Engineer: The target is a CoA-binding domain-containing protein from Alphaproteobacteria, and the starting design is a 63-residue minibinder. How does it sit?

Target: MIHDPITPPSDDDFRRILTRTRTVACVGVSMNTVRPSYYVARYLSLKGKTVIPVNPGHAGKTLFGQTVRASLADIPEPVDMLDIFRRSEAVPEVVDAALEALPGLKVIWMQIGVTHPEAAAKARAAGIEVIQDRCPKIEYQRLFGELRMGGFNTGVISSKL

Starting design: GDEELEEFVVTYFAILAEFNPDPKIIAKKSFKYIDRVVKEYKASEKLAKKLRKIVRKRLKELR

Folding the sequences together gives this model.
Amino acid sequence: MIHDPITPPSDDDFRRILTRTRTVACVGVSMNTVRPSYYVARYLSLKGKTVIPVNPGHAGKTLFGQTVRASLADIPEPVDMLDIFRRSEAVPEVVDAALEALPGLKVIWMQIGVTHPEAAAKARAAGIEVIQDRCPKIEYQRLFGELRMGGFNTGVISSKL
Amino acid sequence: GDEELEEFVVTYFAILAEFNPDPKIIAKKSFKYIDRVVKEYKASEKLAKKLRKIVRKRLKELR
């Protein structure tokens, strides 16, 4: 098996993806407010995204103004981005479910520490962009003016509030 | 400013720790991330030392 190297996303790729994304399905969201799998998803919601939590153990509860869904197939609207906050070993089953349930999906975003090159290749072969080992909260803060360091090194603006 | 870089390092660590049970992996990746942050933002040696101290303290708290 040949493992193709993939060019890492540029800052322009992150800006485009984060700007165009309206609806995010988040698998692996925690109900515990101190965990990143909760507060990263909450952050995206606070930035105006529709964030649909997917967790069979909490189905029917409410998070971020949305009903927690038992599965991706239960999501009643188009999804632009799938945010995977699960162990890497679970990624192939999540990608397979997404390919079946989310026909308009544009991006799969695997969180920091989450990678699966084979599943990523499968998603890319279906025309879906894949980001691995990155946090959408950190990239949003870095790129959209919440953190700036001055000059031209990242274009990030320091948040005063 | 320095506080935002601290937040990035703390967030990066917390995300790794949520789904990666191996403290060796968490440590290696977190210190590598600090090295990238220090280089990219031209952080002072004082800030770099502080960022590493934060990670060392958090590694102890994993237990």

Analyst: Mostly through its first helix. The binder's F8 lies against the target's I138, Q141, R142 and L147, while Y12, I15 and L16 gather around the target's I112. Binder E7 forms a salt bridge with target K137 and a hydrogen bond with Q141, and binder E18 hydrogen-bonds to target S37. Every structure and binding effect here is a model's prediction, not an experimental finding.

Engineer: With that design as the template, what does I15Y/E40N do?

Analyst: It is predicted to impair binding greatly. The tyrosine reaches the target's V40 and F85 and hydrogen-bonds to Q111, but the binder moves and its L16 leaves target I112. Binder residue 40 had little contact to lose. The ring may be too bulky, though neither swap is tested alone.

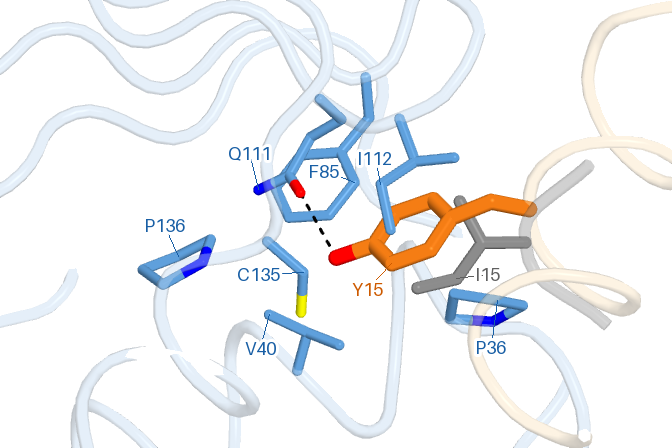
I15Y near the target's P36, F85 and Q111, with the old side chain gray, the new one orange and target residues blue. These views use one predicted model apiece and draw its polar contacts as dashes; the discussion ignores those that don't recur across predictions.

Engineer: What about F19N, at the end of helix 1?

Analyst: This swap is predicted to improve binding, and becomes the template. Phenylalanine rested against the target's S37 and F85. Asparagine keeps F85, adds V114 and hydrogen-bonds to the backbone of I112, while binder P21 meets target R87. The small amide probably satisfies a backbone group that phenylalanine cannot.

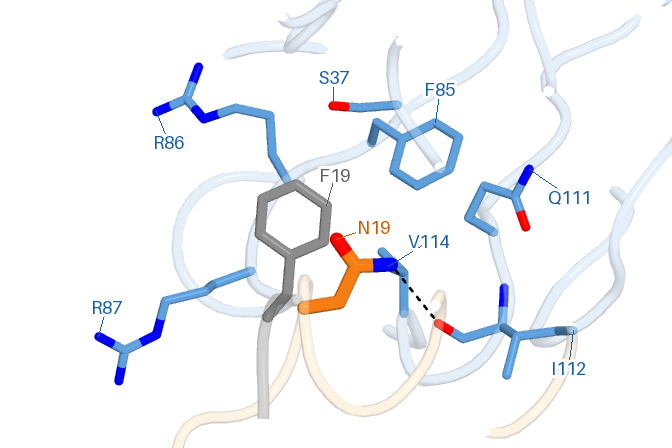
F19N with the target's S37, F85, I112 and V114.

Engineer: And E4L/I15V on top of that?

Analyst: The pair is predicted to improve binding further, so both carry forward. Binder residue 4 trades the target's L147 for Q141. Valine keeps the target's P36, Q111 and I112 but releases F85 and C135. A smaller side chain may seat the helix better, although the credit cannot be divided.

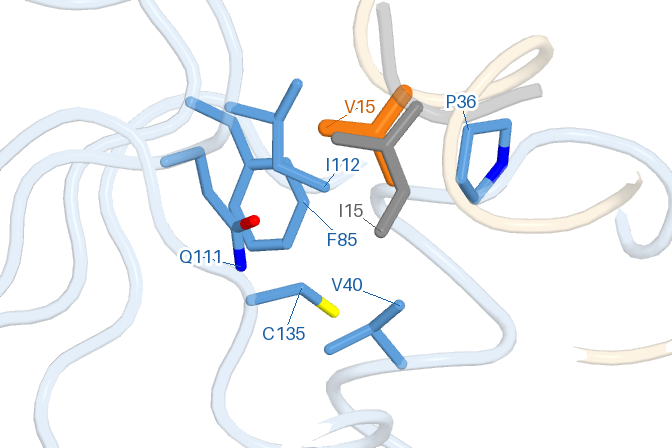
I15V among the target's P36, Q111 and I112.

Engineer: How does F8N/A14K/L16S fare?

Analyst: It is predicted to impair binding severely. Residue 8 keeps only the target's I138, losing Q141 and R142, and serine hardly reaches target I112. Lysine gains a hydrogen bond to the backbone of target V34, but the binder repositions. Shrinking two hydrophobic side chains plausibly costs more than that bond returns.

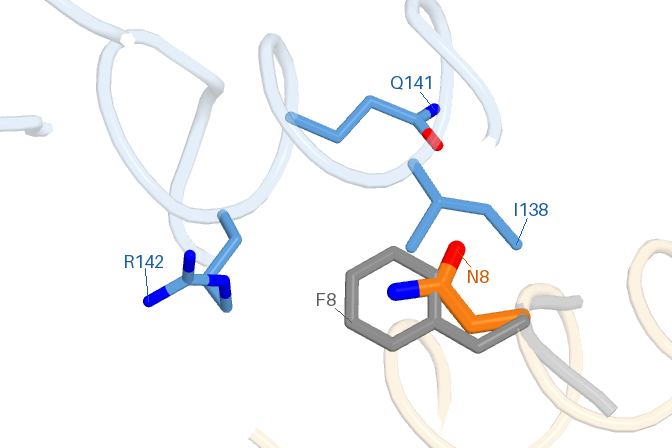
F8N beside the target's I138, Q141 and R142.

Engineer: Suppose the swaps are hydrophobic, as in A14I/L16I?

Analyst: That is also predicted to impair binding greatly. Residue 14 still meets the target's P36, but residue 16 leaves I112 and only grazes G113. The binder slides, and its E18 loses the hydrogen bonds to target S37. Isoleucine branches close to the backbone, which may fit poorly at either position.

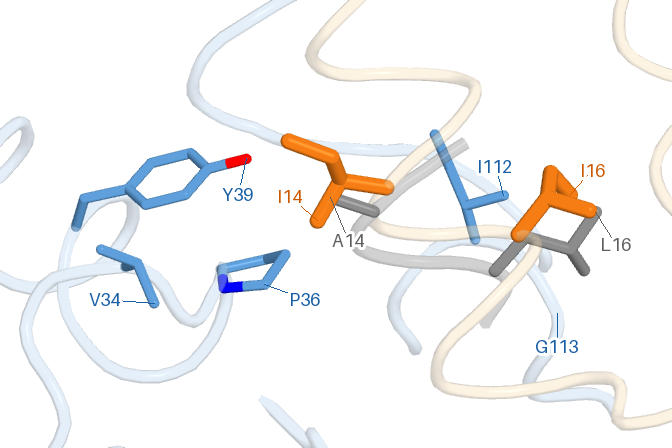
A14I and L16I with the target's P36, I112 and G113.

Engineer: What happens with E7M/Y33M/E40R?

Analyst: Together they are predicted to impair binding heavily. Methionine at 7 cannot keep the salt bridge to target K137 or the hydrogen bond to Q141. In helix 2, residue 33 loses its faint contact with target I138, and R40 finds no lasting partner. The placement changes, with the missing charge pair one likely contributor.

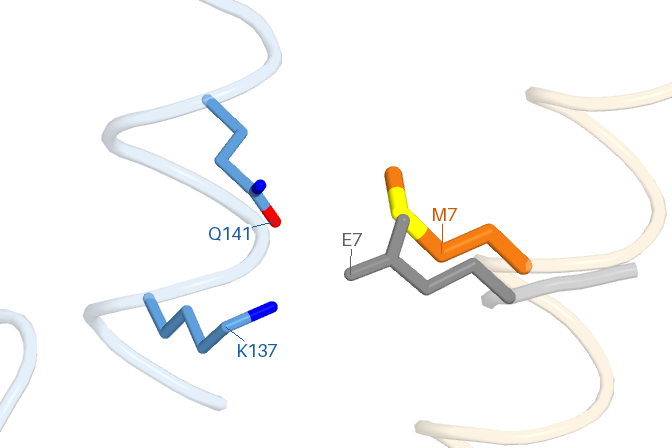
E7M next to the target's K137 and Q141.

Engineer: Take L4F/E18Q/N19Y.

Analyst: This candidate is predicted to impair binding sharply. F4 moves to the target's R142 and L147, and Q18 keeps a hydrogen bond to S37 but leaves P36. Y19 abandons the target's I112 backbone for that of F85 through R87. The binder settles differently and its E7 loses both polar links, so the new bonds appear to come at a price.

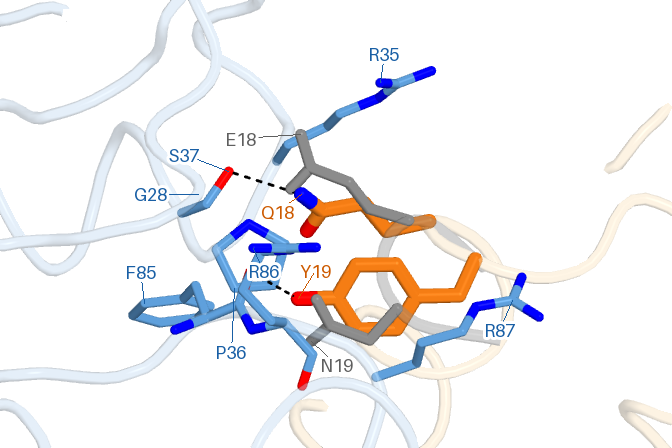
E18Q and N19Y near the target's R35, S37, F85, R86 and R87.

Engineer: And E7D/E18R/Y33W?

Analyst: It is predicted to impair binding drastically, and the binder cannot be placed reliably, so new contacts are unknown. Aspartate shortens the reach toward target K137, arginine puts positive charge near target R35, and tryptophan adds bulk. Any of these could matter.

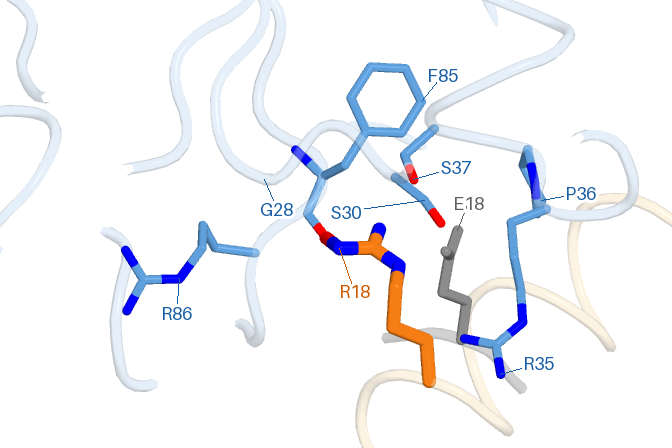
E18R with the target's R35, P36 and S37.

Engineer: What does Y33V do by itself?

Analyst: Even alone, it is predicted to impair binding greatly. Tyrosine only brushed the target's I138, and valine makes no lasting contact, yet binder F8 also loses target Q141 and R142. The direct contacts hardly explain so large an effect. Perhaps the ring supports helix 1 from within the binder.

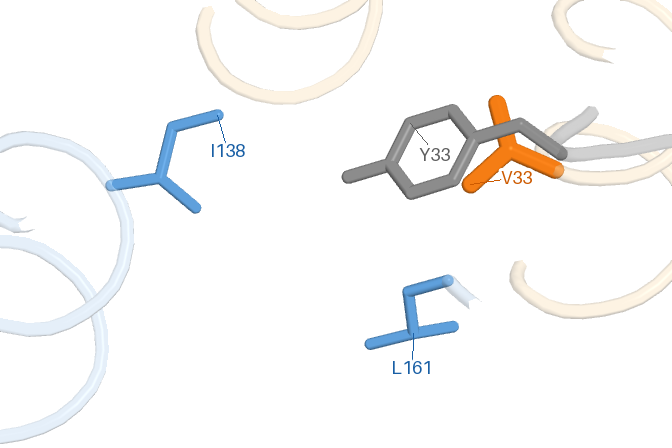
Y33V with the target's I138 and L161.

Engineer: How about N19H?

Analyst: Histidine is predicted to impair binding by a wide margin. It hydrogen-bonds to the target's F85 backbone instead of I112's and leaves V114. As the binder moves, its P21 loses target R87 and its K29 loses a salt bridge to target D133. With phenylalanine and tyrosine also faring worse than asparagine, rings seem ill suited here.

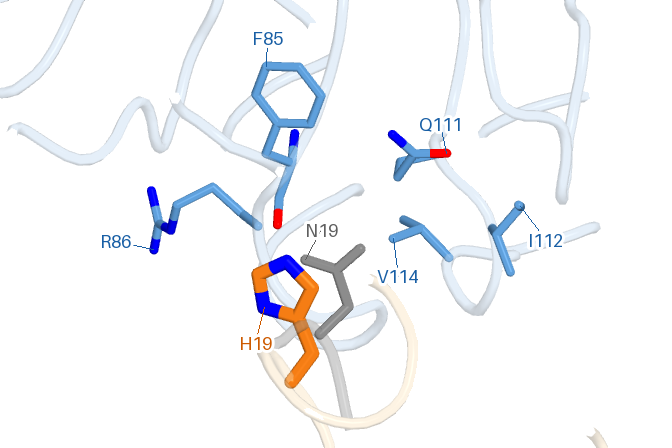
N19H among the target's F85, I112 and V114.

Engineer: And Y12Q?

Analyst: The swap is predicted to impair binding, though less severely. Both side chains touch the target's I112, so the contacts leave the difference unexplained. Glutamine may cover that hydrophobic residue less well.

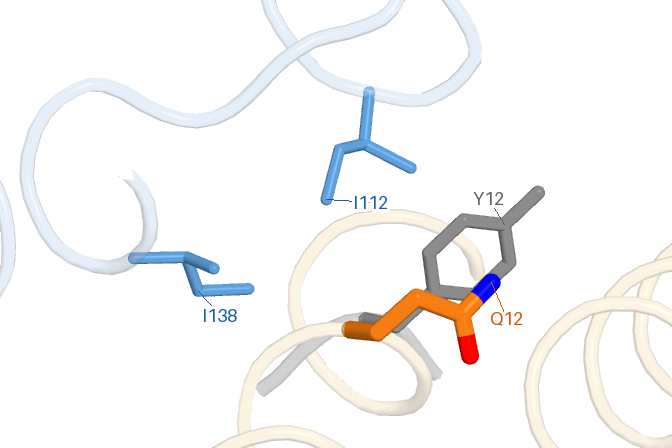
Y12Q beside the target's I112 and I138.

Engineer: Where does L4F/Y12M/A14Q land?

Analyst: It is predicted to impair binding substantially. F4 trades the target's Q141 for L147, M12 stays on I112, and Q14 adds a hydrogen bond to Y39. Binder R36 gains a salt bridge to target D133, but the rearrangement pulls binder N19 off target I112 and V114, which may outweigh the gains.

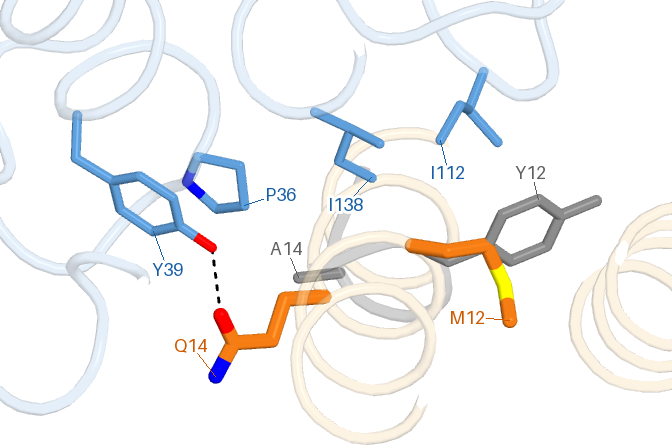
A14Q and Y12M with the target's P36, Y39 and I112.

Engineer: What of L4V/L16F?

Analyst: This pair is predicted to impair binding. Valine loses the target's Q141, while phenylalanine keeps I112 and adds G113. Several binder residues gain target F85, but the salt bridge from binder K29 to target D133 disappears. Either swap could be responsible.

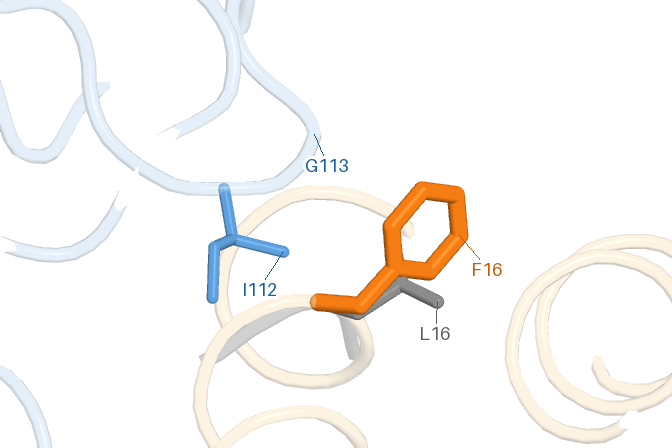
L16F against the target's I112 and G113.

Engineer: How does A14D/N20L/K29R compare with the template?

Analyst: It is predicted to improve binding, and takes over as the template. D14 keeps the target's P36 and adds a hydrogen bond to Y39. In the binder's loop, L20 replaces a hydrogen bond to the backbone of target G113 with nonpolar contact, and R29 preserves the bridge to target D133. Binder V15, E18 and N19 all gain target F85. The benefit belongs to the set, especially as glutamine at 14 also reached Y39 in a losing candidate.

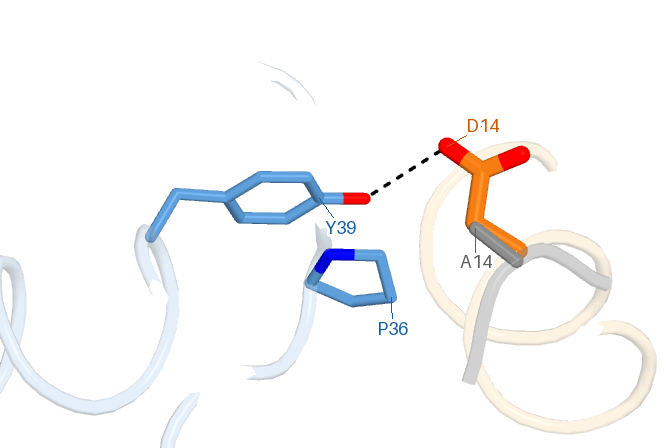
A14D with the target's P36 and Y39.

Engineer: From there, Y12F/D14N/Y41R?

Analyst: The three are predicted to impair binding. F12 retains the target's I112, and N14 retains P36 and the bond to Y39. Arginine only skims target R142, where tyrosine lay against it, and binder L4 loses target Q141. Repulsion between the arginines is one possibility, as is the lost charge at 14.

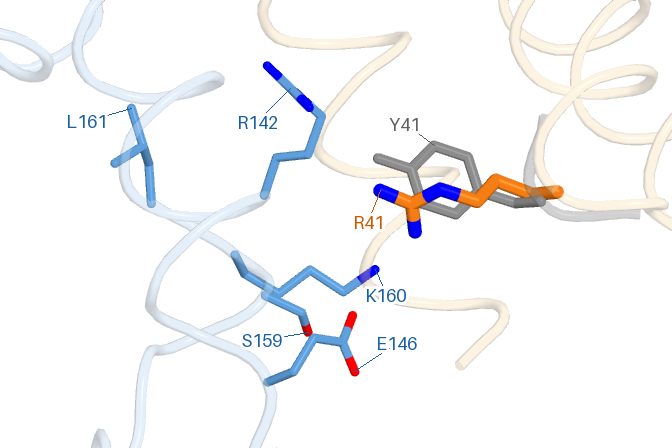
Y41R near the target's R142 and E146.

Engineer: What does P21D do in the loop?

Analyst: It is predicted to leave binding essentially unchanged, so the template keeps proline. Aspartate turns a nonpolar contact with target R87 into a salt bridge, while binder L20 loses target G113. The two effects may cancel.

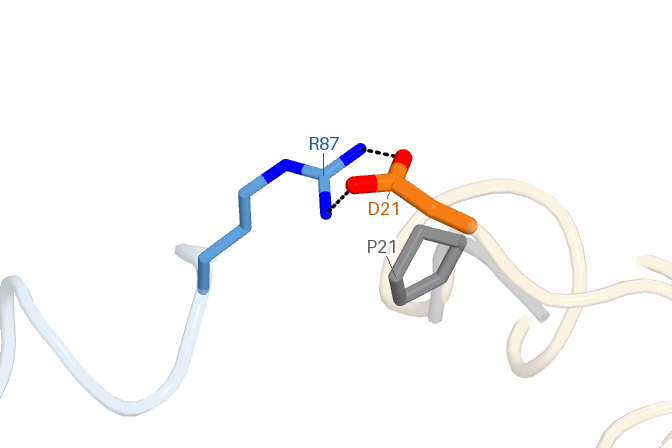
P21D beside the target's R87.

Engineer: And Y33A/Y41R, both in helix 2?

Analyst: They are predicted to impair binding greatly. The binder relocates, with A33 meeting the target's L161 and R41 hydrogen-bonding to the backbone of G150 and G151. Binder F8 loses target Q141 and R142, as it did with Y33V, and binder E7 ends up near the like-charged target E146. This again suggests a supporting role for the binder's Y33.

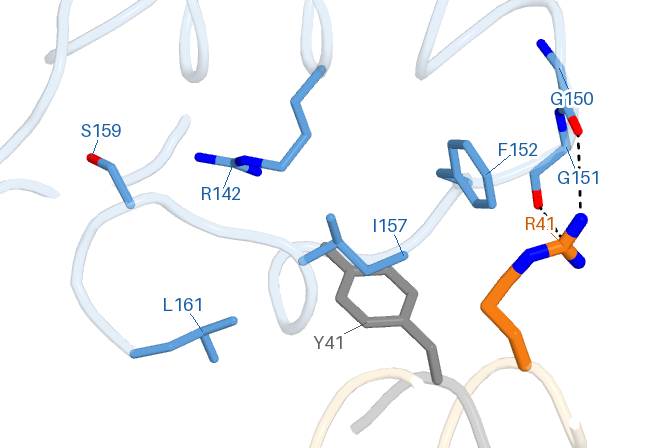
Y41R with the target's R142, G150, G151 and F152.

Engineer: What is the outcome for E7I/D14W/Y41D?

Analyst: It is predicted to impair binding severely. Isoleucine forfeits the polar links to the target's K137 and Q141, tryptophan exchanges the Y39 hydrogen bond for contact with V34, and aspartate leaves R142. The binder shifts, and its V15 and E18 lose target F85. The added hydrophobic surface apparently cannot replace those pairings.

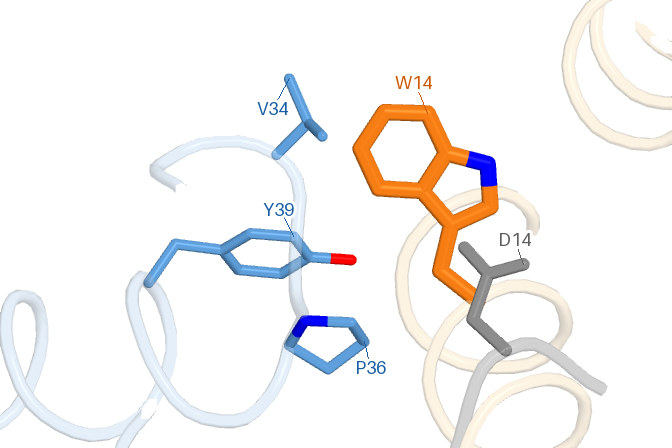
D14W near the target's V34, P36 and Y39.

Engineer: Which design is best overall?

Analyst: The template carrying E4L/A14D/I15V/F19N/N20L/K29R. It is predicted to improve binding greatly over the start, and its interface is modelled with confidence.

Final design: GDELLEEFVVTYFDVLAENLPDPKIIAKRSFKYIDRVVKEYKASEKLAKKLRKIVRKRLKELR

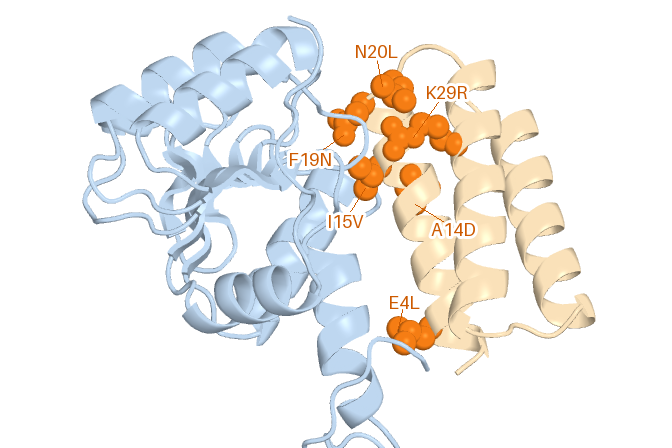
The final complex, with the target pale blue, the binder pale orange and side chains that differ from the start as orange spheres.

Engineer: So what does this target want from a binder?

Analyst: The predictions favor a helix with a closely fitted hydrophobic face. That means binder F8 against the target's I138, Q141 and R142, with L4 and T11 alongside, and binder Y12, a compact V15 and L16 around the target's I112.

They also favor well-placed polar partners. Asparagine at binder position 19, bonded to the target's I112 backbone, is the only gain traced to a single swap. Evidence from combined swaps supports binder E7 facing target K137 and Q141, binder E18 facing target R35 and S37, binder D14 facing target Y39, and binder R29 facing target D133. The tyrosines at binder positions 33 and 41 look worth keeping, although the first hardly meets the target.

The predictions disfavor rings at binder position 19, glutamine at 12 and a small side chain at 33. Less certainly, they disfavor extra bulk at 15, shrinking 8 or 16, and removing the charge at 7. A new hydrogen bond or salt bridge is no assurance of better predicted binding, particularly when the binder moves and gives up contacts it already has.